Side-chain changes in a minibinder designed against a RES family NAD+ phosphorylase

The starting design was a helical minibinder of 79 residues, modelled against a RES family NAD+ phosphorylase from Gemmatimonadales. All structures and binding outcomes described here were computed rather than measured.

Target sequence: MRLWRLVKTRYAATAFDGEGARLHGARWNSVGVRVAYAADSSALAVLEVLVNLGKVSVLPSYSLVAGKLPSSLMDDLEESTLPAGWNESPTPPDVQAIGDAWIGSGRFLALRVPSAIVQGSYSVLINPAHPDFGQFILEATTPYSFDARLMKLPGHVKSRRNLGVP

Starting binder: SNYSDEAIKKLIRKLKIIVKMLIKYLKKKQKKNGGNPKITKLIKELEKMLKELNKDDMDDEELQKILRELVDVLELMEQ

Here is the predicted structure of the unmutated complex.
Amino acid sequence: MRLWRLVKTRYAATAFDGEGARLHGARWNSVGVRVAYAADSSALAVLEVLVNLGKVSVLPSYSLVAGKLPSSLMDDLEESTLPAGWNESPTPPDVQAIGDAWIGSGRFLALRVPSAIVQGSYSVLINPAHPDFGQFILEATTPYSFDARLMKLPGHVKSRRNLGVP
Amino acid sequence: SNYSDEAIKKLIRKLKIIVKMLIKYLKKKQKKNGGNPKITKLIKELEKMLKELNKDDMDDEELQKILRELVDVLELMEQ
Repeated sequence: MRLWRLVKTRYAATAFDGEGARLHGARWNSVGVRVAYAADSSALAVLEVLVNLGKVSVLPSYSLVAGKLPSSLMDDLEESTLPAGWNESPTPPDVQAIGDAWIGSGRFLALRVPSAIVQGSYSVLINPAHPDFGQFILEATTPYSFDARLMKLPGHVKSRRNLGVP
Repeated sequence: SNYSDEAIKKLIRKLKIIVKMLIKYLKKKQKKNGGNPKITKLIKELEKMLKELNKDDMDDEELQKILRELVDVLELMEQ
């Protein structure tokens, strides 16, 4: 099974180490719990980063990092088992507790979960501490950049600090 | 669940920005590559999405359709 993550280029070699999620928490984990997040398509990986960007006037250089793992090491989370509002922002604590419990179980290398953004698309949680993590294979890394001049939009485009525009 | 109208409106604003960015990117790429028909089709699809996103009232089903169409465009851009 192939998986993708869009990361800032300086983090491409560590795209799946789960350090960002451990430091900050994410939808499926509380702070302190190490989880790598991937998308089941490259387009979903890109879209999820773009929709979660704050008001930025300059996009950093990104790299699209592909990886793969055996499907037999991945479990599926049924959307019907999730509490109401699981896809809201900010993430509900009971959704983070589900991911924390899954990590603590140690049963599977990966868990396929529904995307909070695109219905019928999936994210994949990867446990970097799982004994089978050595079966996760890093593949191609592709540059993925948008020209900052293409981001000149009405409203906040004139912010001199964020856009590099006078 | 209380999926608020404000959450939908916030996502629509972000999607408008993303779609406009992609249109500008593809138009610049088209100038460099001399009118590629694949790029022309993608621009037309994105311009249609932008029209839909600019409507006064959009429900969750319409928004999900746009998100799926946007995923398809992004996949085609990478080919």

The binder presented helices 1 and 3 to a largely hydrophobic surface. On helix 1, L11, K14 and I18 gathered around the target's V51, while M21, L22, Y25 and K28 met its stretch from F146 to M151. On helix 3, Q64, L67 and V71 lay against the target loop from I117 to Q119, and L70, L74, E75 and E78 followed the target helix from S42 to L47. Near the binder's N-terminus, Y3 rested on the target's N87. Each mutant was made from, and compared with, the best design so far, called the template.

1. R68Y changed an arginine on helix 3 that only brushed the target's V118 and Q119. In the model, the change appeared to leave the binder far worse at binding. The mutant could not be placed reliably on the target, and the arginine's faint contacts did not explain so large a loss.

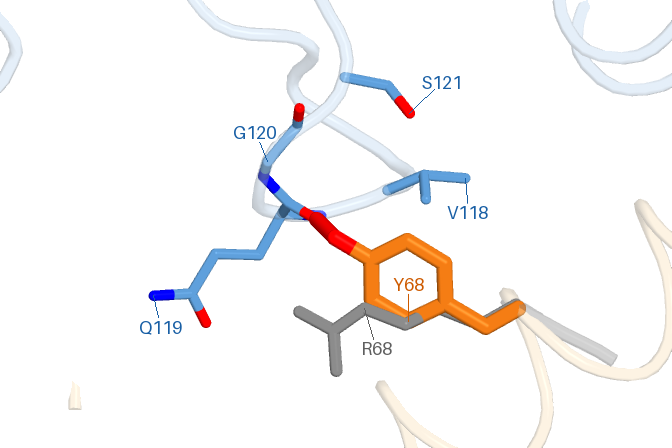
R68Y beside target residues V118, Q119, G120 and S121, with the old side chain in gray, the new one in orange and the target's residues in blue. Dashes in these pictures mark polar contacts in a single prediction; a bond that most other predictions lack is treated as absent in the text.

2. R68L replaced the same arginine, at the edge of the target's V118 and Q119, with a smaller aliphatic residue. The change was predicted to destabilize binding. No dependable arrangement of the complex emerged. Leucine generally suits helices, so poor helix propensity seemed an unlikely cause.

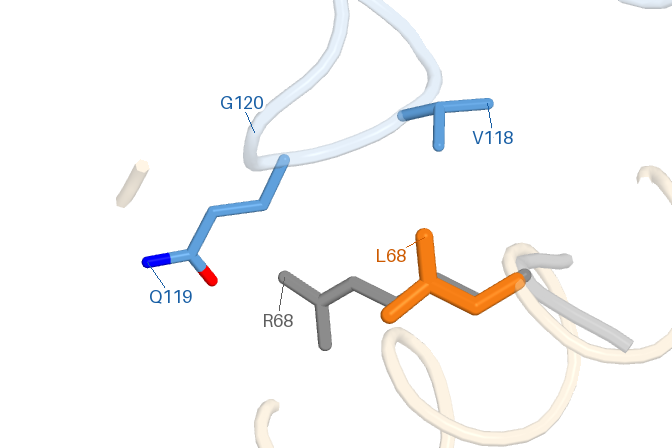
R68L beside target residues V118, Q119 and G120.

3. R68E reversed the charge at this position, again beside the target's V118 and Q119. What followed was a large impairment of predicted binding, with the binder's placement uncertain. Tyrosine, leucine and glutamate all removed a positive charge, which suggested that the charge mattered, although no salt bridge to the target supported that reading.

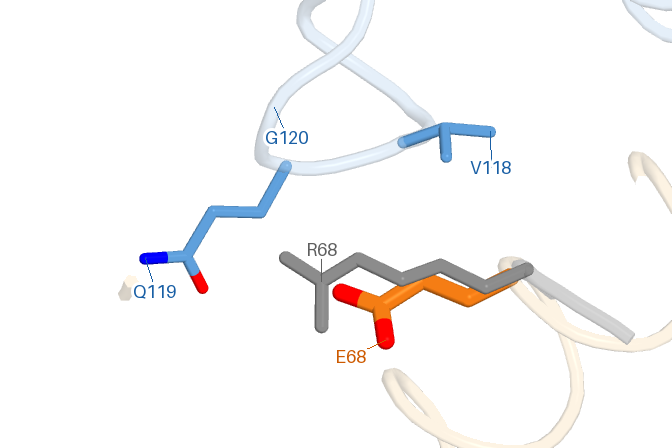
R68E beside target residues V118, Q119 and G120.

4. E78M changed a glutamate near the end of helix 3 that hydrogen-bonded to the target's S42 and lay against its Y144. Bearing methionine, the binder was predicted to bind more strongly, and this mutant became the template. M78 packed against the target's S42 and V46, while binder residues I17, L22 and L74 lost their packing with the target's L153, F146 and V46, respectively. A flexible nonpolar chain probably suited this patch better than a carboxylate, which is costly to withdraw from water.

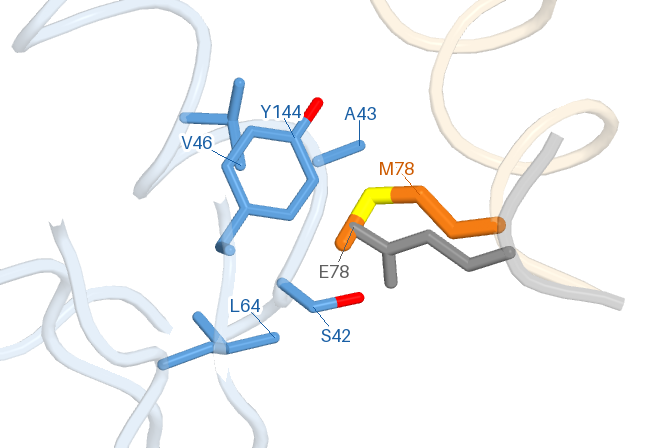
E78M among target residues S42, A43, V46 and Y144.

5. I18K/K28G altered helix 1, where I18 rested on the target's L50 and V51, and K28 lay near the like charge of its R149. In the model, the pair appeared to make binding far worse. No reliable complex was obtained. A charge forced against hydrophobic residues and a helix loosened by glycine were both plausible causes, but their effects could not be separated.

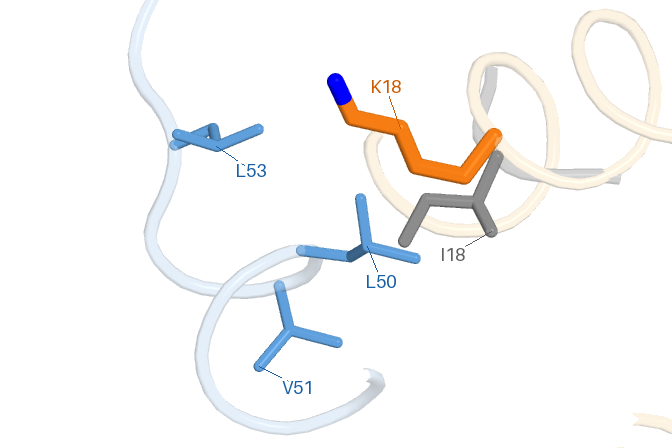
I18K, laid onto the template's pose, beside target residues L50, V51 and L53.

6. R68Y was made again, now in the template carrying M78, where the arginine still only grazed the target's V118 and Q119. The computed verdict was a less stable complex. This time the tyrosine could be seen lying against the target's V118. The added packing apparently did not replace what arginine supplied, perhaps a favorable charge or support for the binder's own helix.

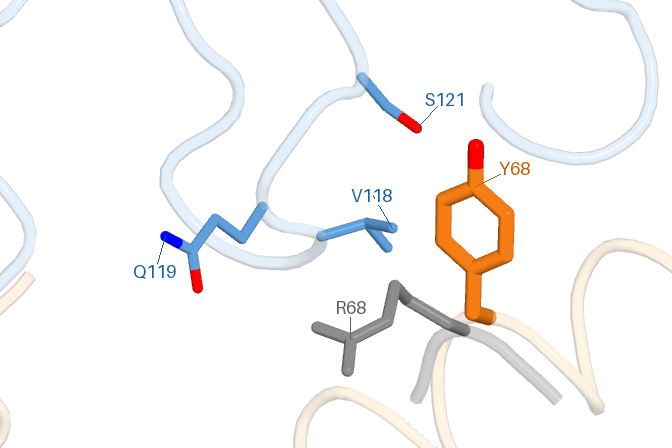
R68Y beside target residues V118, Q119 and S121.

7. K28E reversed the charge of the helix 1 lysine that sat near the target's R149. The prediction showed no net effect on binding, and the template was kept. E28 made only marginal contact with R149. Relieving a repulsion might have been expected to help, but the charges may have been too well screened by water to matter much.

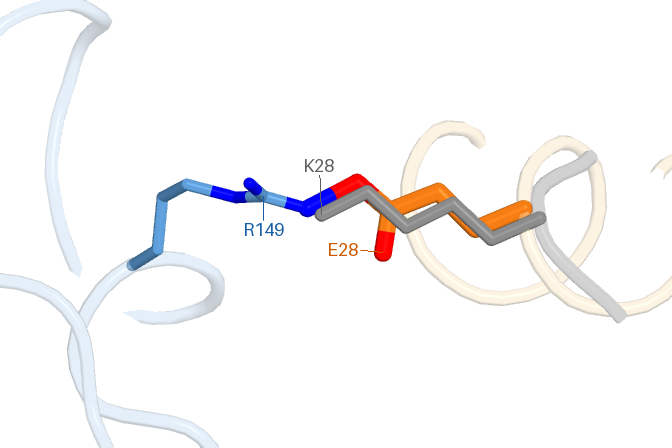
K28E beside target residue R149.

8. Q64S shortened a helix 3 glutamine that hydrogen-bonded to the backbone of the target's I117 and Q119 and also leaned on Q119. With serine, the binder was expected to bind less strongly. S64 still touched and hydrogen-bonded to Q119, and the binder's I17 regained the target's L153, but the backbone bonds were gone. Glutamine's reach probably allowed it to fasten the loop's main chain in a way serine could not.

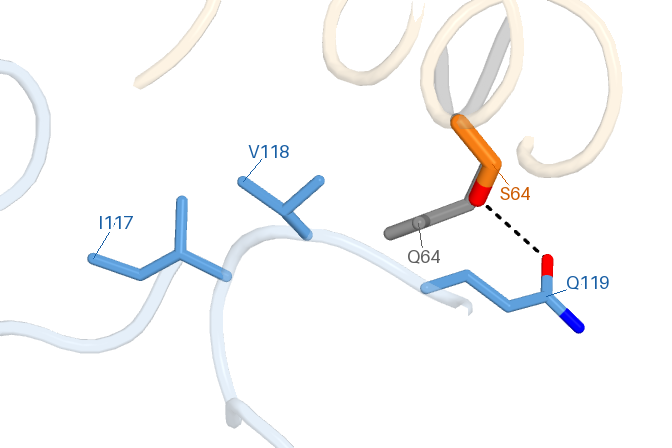
Q64S beside target residues I117, V118 and Q119.

9. L11I exchanged a helix 1 leucine, by then only lightly touching the target's V51, for its isomer. In the model, this appeared to leave the binder far worse at binding. I11 had no persistent target contact, although the binder's I17 picked up the target's L153. These small shifts did not account for the size of the loss; branching next to the backbone may have disturbed the binder's own packing.

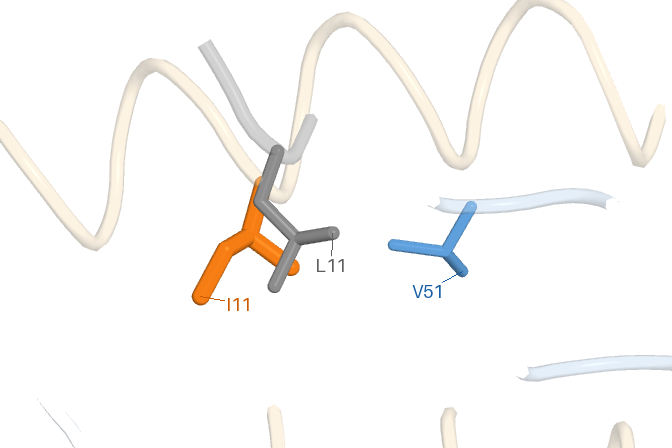
L11I beside target residue V51.

10. K14F/I18W put two aromatic residues on helix 1, where K14 hydrogen-bonded to the backbone of the target's V51 and I18 covered its L50 and V51. The pair was predicted to be strongly destabilizing for binding. The model found no trustworthy placement. Phenylalanine could not donate the lysine's hydrogen bond, and tryptophan may have been too bulky, but neither change could be blamed alone.

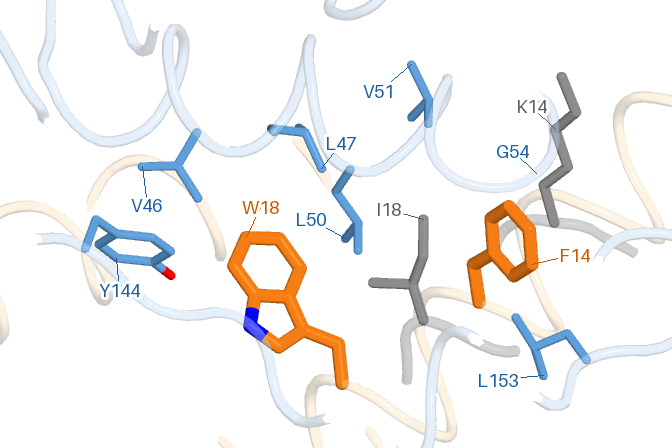
K14F/I18W among target residues including V46, L47, L50 and V51.

11. K14N replaced the lysine bonded to the backbone of the target's V51 with a short, neutral amide. The result was an impairment of modelled binding. N14 hydrogen-bonded to the same residue's backbone, so the contacts gave no clear explanation. Lysine's charge, length or greater preference for helices may have counted.

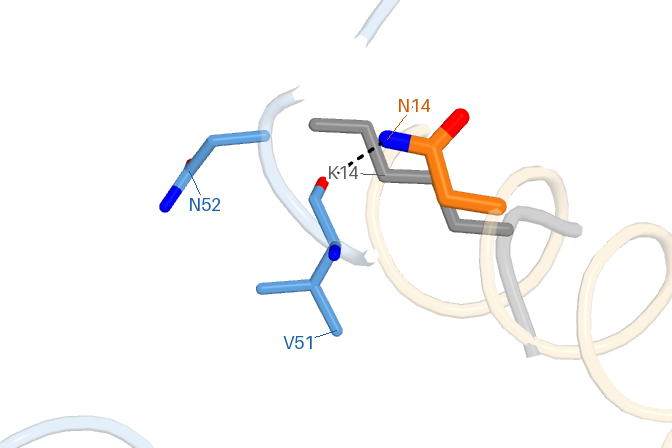
K14N beside target residues V51 and N52.

12. Y3R changed a tyrosine in the binder's N-terminal loop that, in this template, hydrogen-bonded to the backbone of the target's A116. Bearing arginine, the binder was predicted to bind more strongly, and the change joined E78M in the template. R3 bonded to the backbone of both A116 and I117, though the binder's M21 lost contact with the target's L150. The guanidinium group, rich in hydrogen-bond donors, was probably well matched to neighboring carbonyls in the target loop.

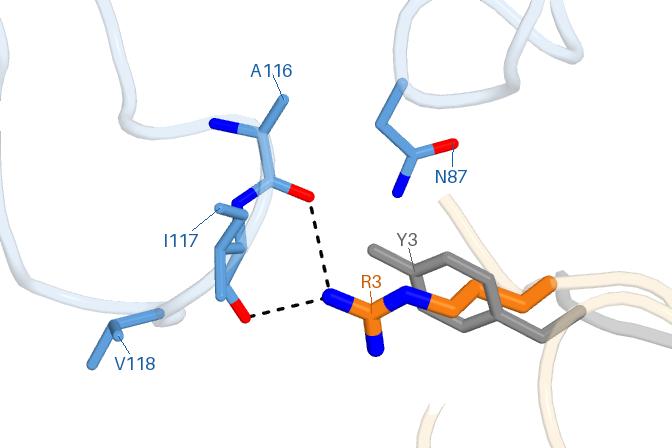
Y3R among target residues N87, A116, I117 and V118.

13. I18V/V71L trimmed the helix 1 residue lying on the target's L50 and V51 and lengthened the helix 3 residue lying on its V118. In the model, the pair appeared to improve binding, and both changes entered the template. V18 kept the same partners, while L71 reached the target's A43, L44 and L47 as well as V118. The binder lost L11's packing and K14's hydrogen bond with the target's V51, and E75's contact with its A43. L71 plausibly helped by bridging the target's helix and loop, but neither change was made alone.

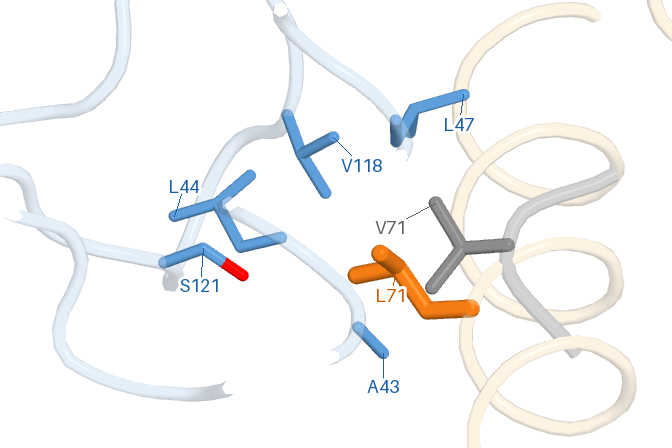
V71L among target residues A43, L44, L47, V118 and S121.

14. D60W placed a large aromatic residue on helix 3, where the aspartate had no lasting contact with the target. The change was computed to be neutral for binding and was not retained. W60 skimmed the target's A116, I117 and Q119. Meanwhile the binder's R3 lost its bond to I117, instead packing against the target's N87 and bonding to its backbone. The gains and losses may simply have cancelled.

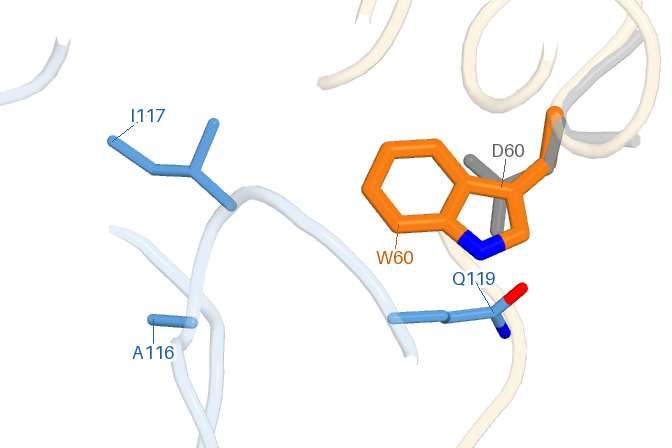
D60W beside target residues A116, I117 and Q119.

15. L71A cut back the helix 3 leucine that sat among the target's A43, L44, L47 and V118. Impaired binding followed in the prediction. A71 scarcely reached A43, and other contacts shifted: the binder's V18 and L67 lost the target's V51 and V118, respectively, while M21 and L74 gained its L59 and V46. This single change supported the inference that nonpolar bulk at position 71 filled a useful space.

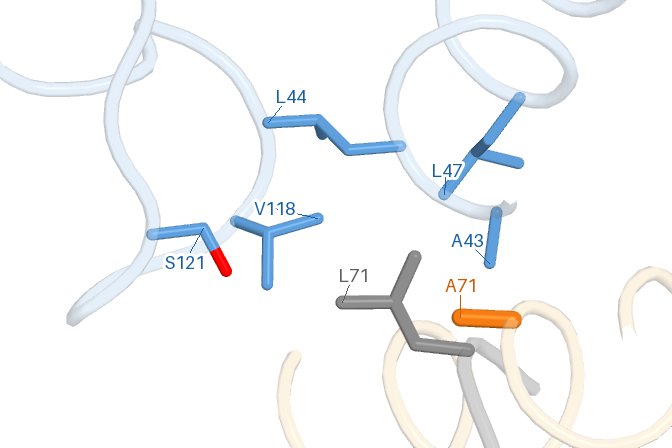
L71A among target residues A43, L44, L47, V118 and S121.

16. K10Y changed a helix 1 lysine that made glancing contact with the target's S89. With tyrosine, the binder was predicted to bind about as strongly as before, and the template stood. Y10 touched S89 just as lightly, which suggested that the ring found little surface to cover.

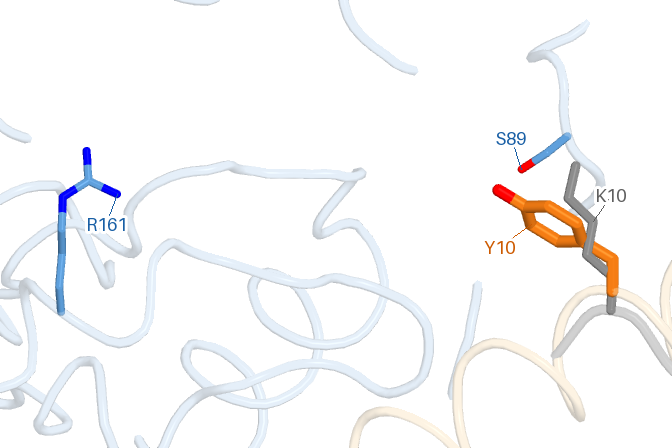
K10Y beside target residues S89 and R161.

17. K10F replaced the same lysine, at the fringe of the target's S89, with a ring lacking the hydroxyl. In the model, the binder appeared no better or worse at binding, and the change was not kept. F10 also merely brushed S89. The similar results for lysine and both aromatics pointed to a peripheral position.

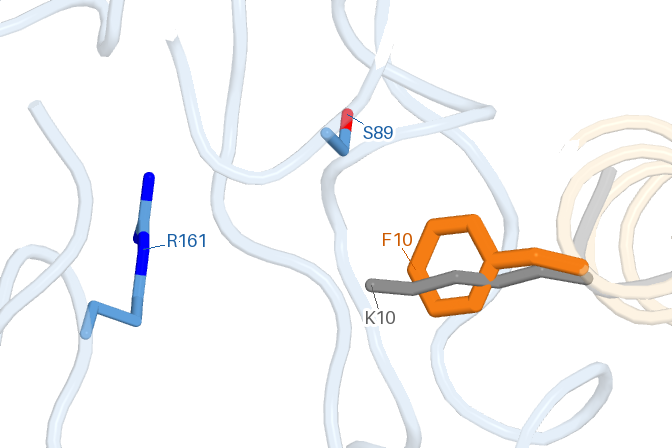
K10F beside target residues S89 and R161.

18. L22D/K28R altered helix 1, where L22 lightly touched the target's F146 and K28, in this template, formed a salt bridge with its D147 close to R149. The pair was predicted to destabilize binding greatly. D22 held no steady contact, R28 remained near R149 without the salt bridge, and the binder's Y25 came off the target's L150. Aspartate in place of a hydrophobic residue may have unsettled the helix, but its share could not be separated from that of the lost ion pair.

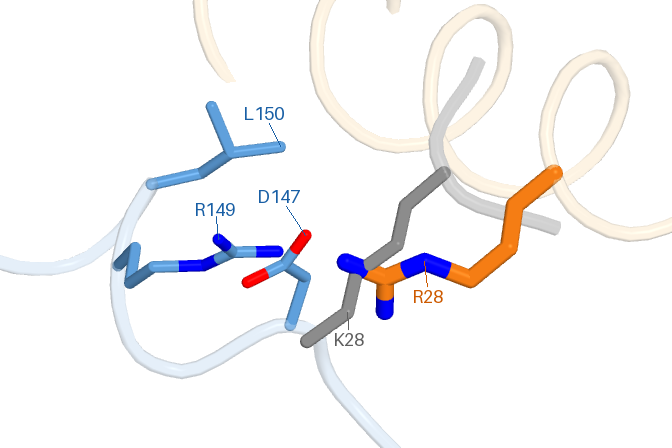
K28R beside target residues D147, R149 and L150.

The best design overall was mutant 13, which carried Y3R/I18V/V71L/E78M. Its predicted binding was far better than that of the starting design, and its interface was modelled with confidence.

Final binder: SNRSDEAIKKLIRKLKIVVKMLIKYLKKKQKKNGGNPKITKLIKELEKMLKELNKDDMDDEELQKILRELLDVLELMMQ

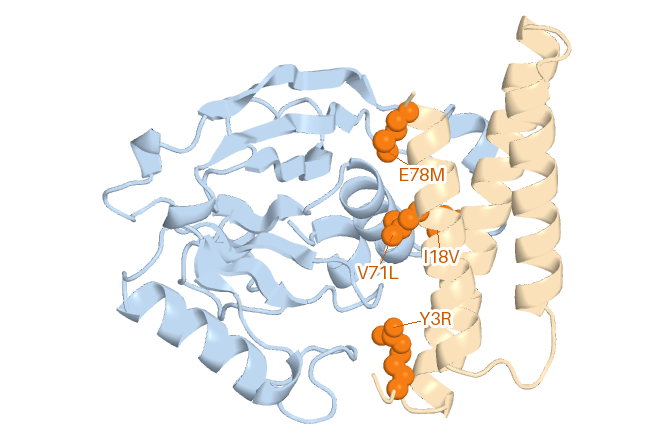
The whole final complex, with the target in pale blue, the binder in pale orange and the side chains changed by Y3R/I18V/V71L/E78M as orange spheres.

For this target, the predictions favored nonpolar side chains of moderate size across the center of the interface. On binder helix 3, L67, L70, L71 and L74 together covered the target's A43, L44, L47, I117 and V118, with leucine preferred to alanine at 71. Methionine was preferred to glutamate at 78, beside the target's V46 and Y144. On helix 1, K14, V18, M21 and Y25 covered the target's L50, V51, F146, L150 and M151.

Around this center, the predictions favored long hydrogen-bond donors, R3 and Q64, that could reach the backbone of the target loop from A116 to Q119. The binder's S1, S4 and A7 also met the target's N87 and E88, although their importance was not tested.

The predictions argued against shortening the binder's Q64 or K14, and against the replacements tried at L11 and R68, which mattered more than their slight target contacts implied. They also disfavored a charge or a large ring at position 18 and an acid at 22, though that evidence came only from paired changes. Aromatic rings at the peripheral positions 10 and 60, like charge reversal at 28, brought no predicted gain.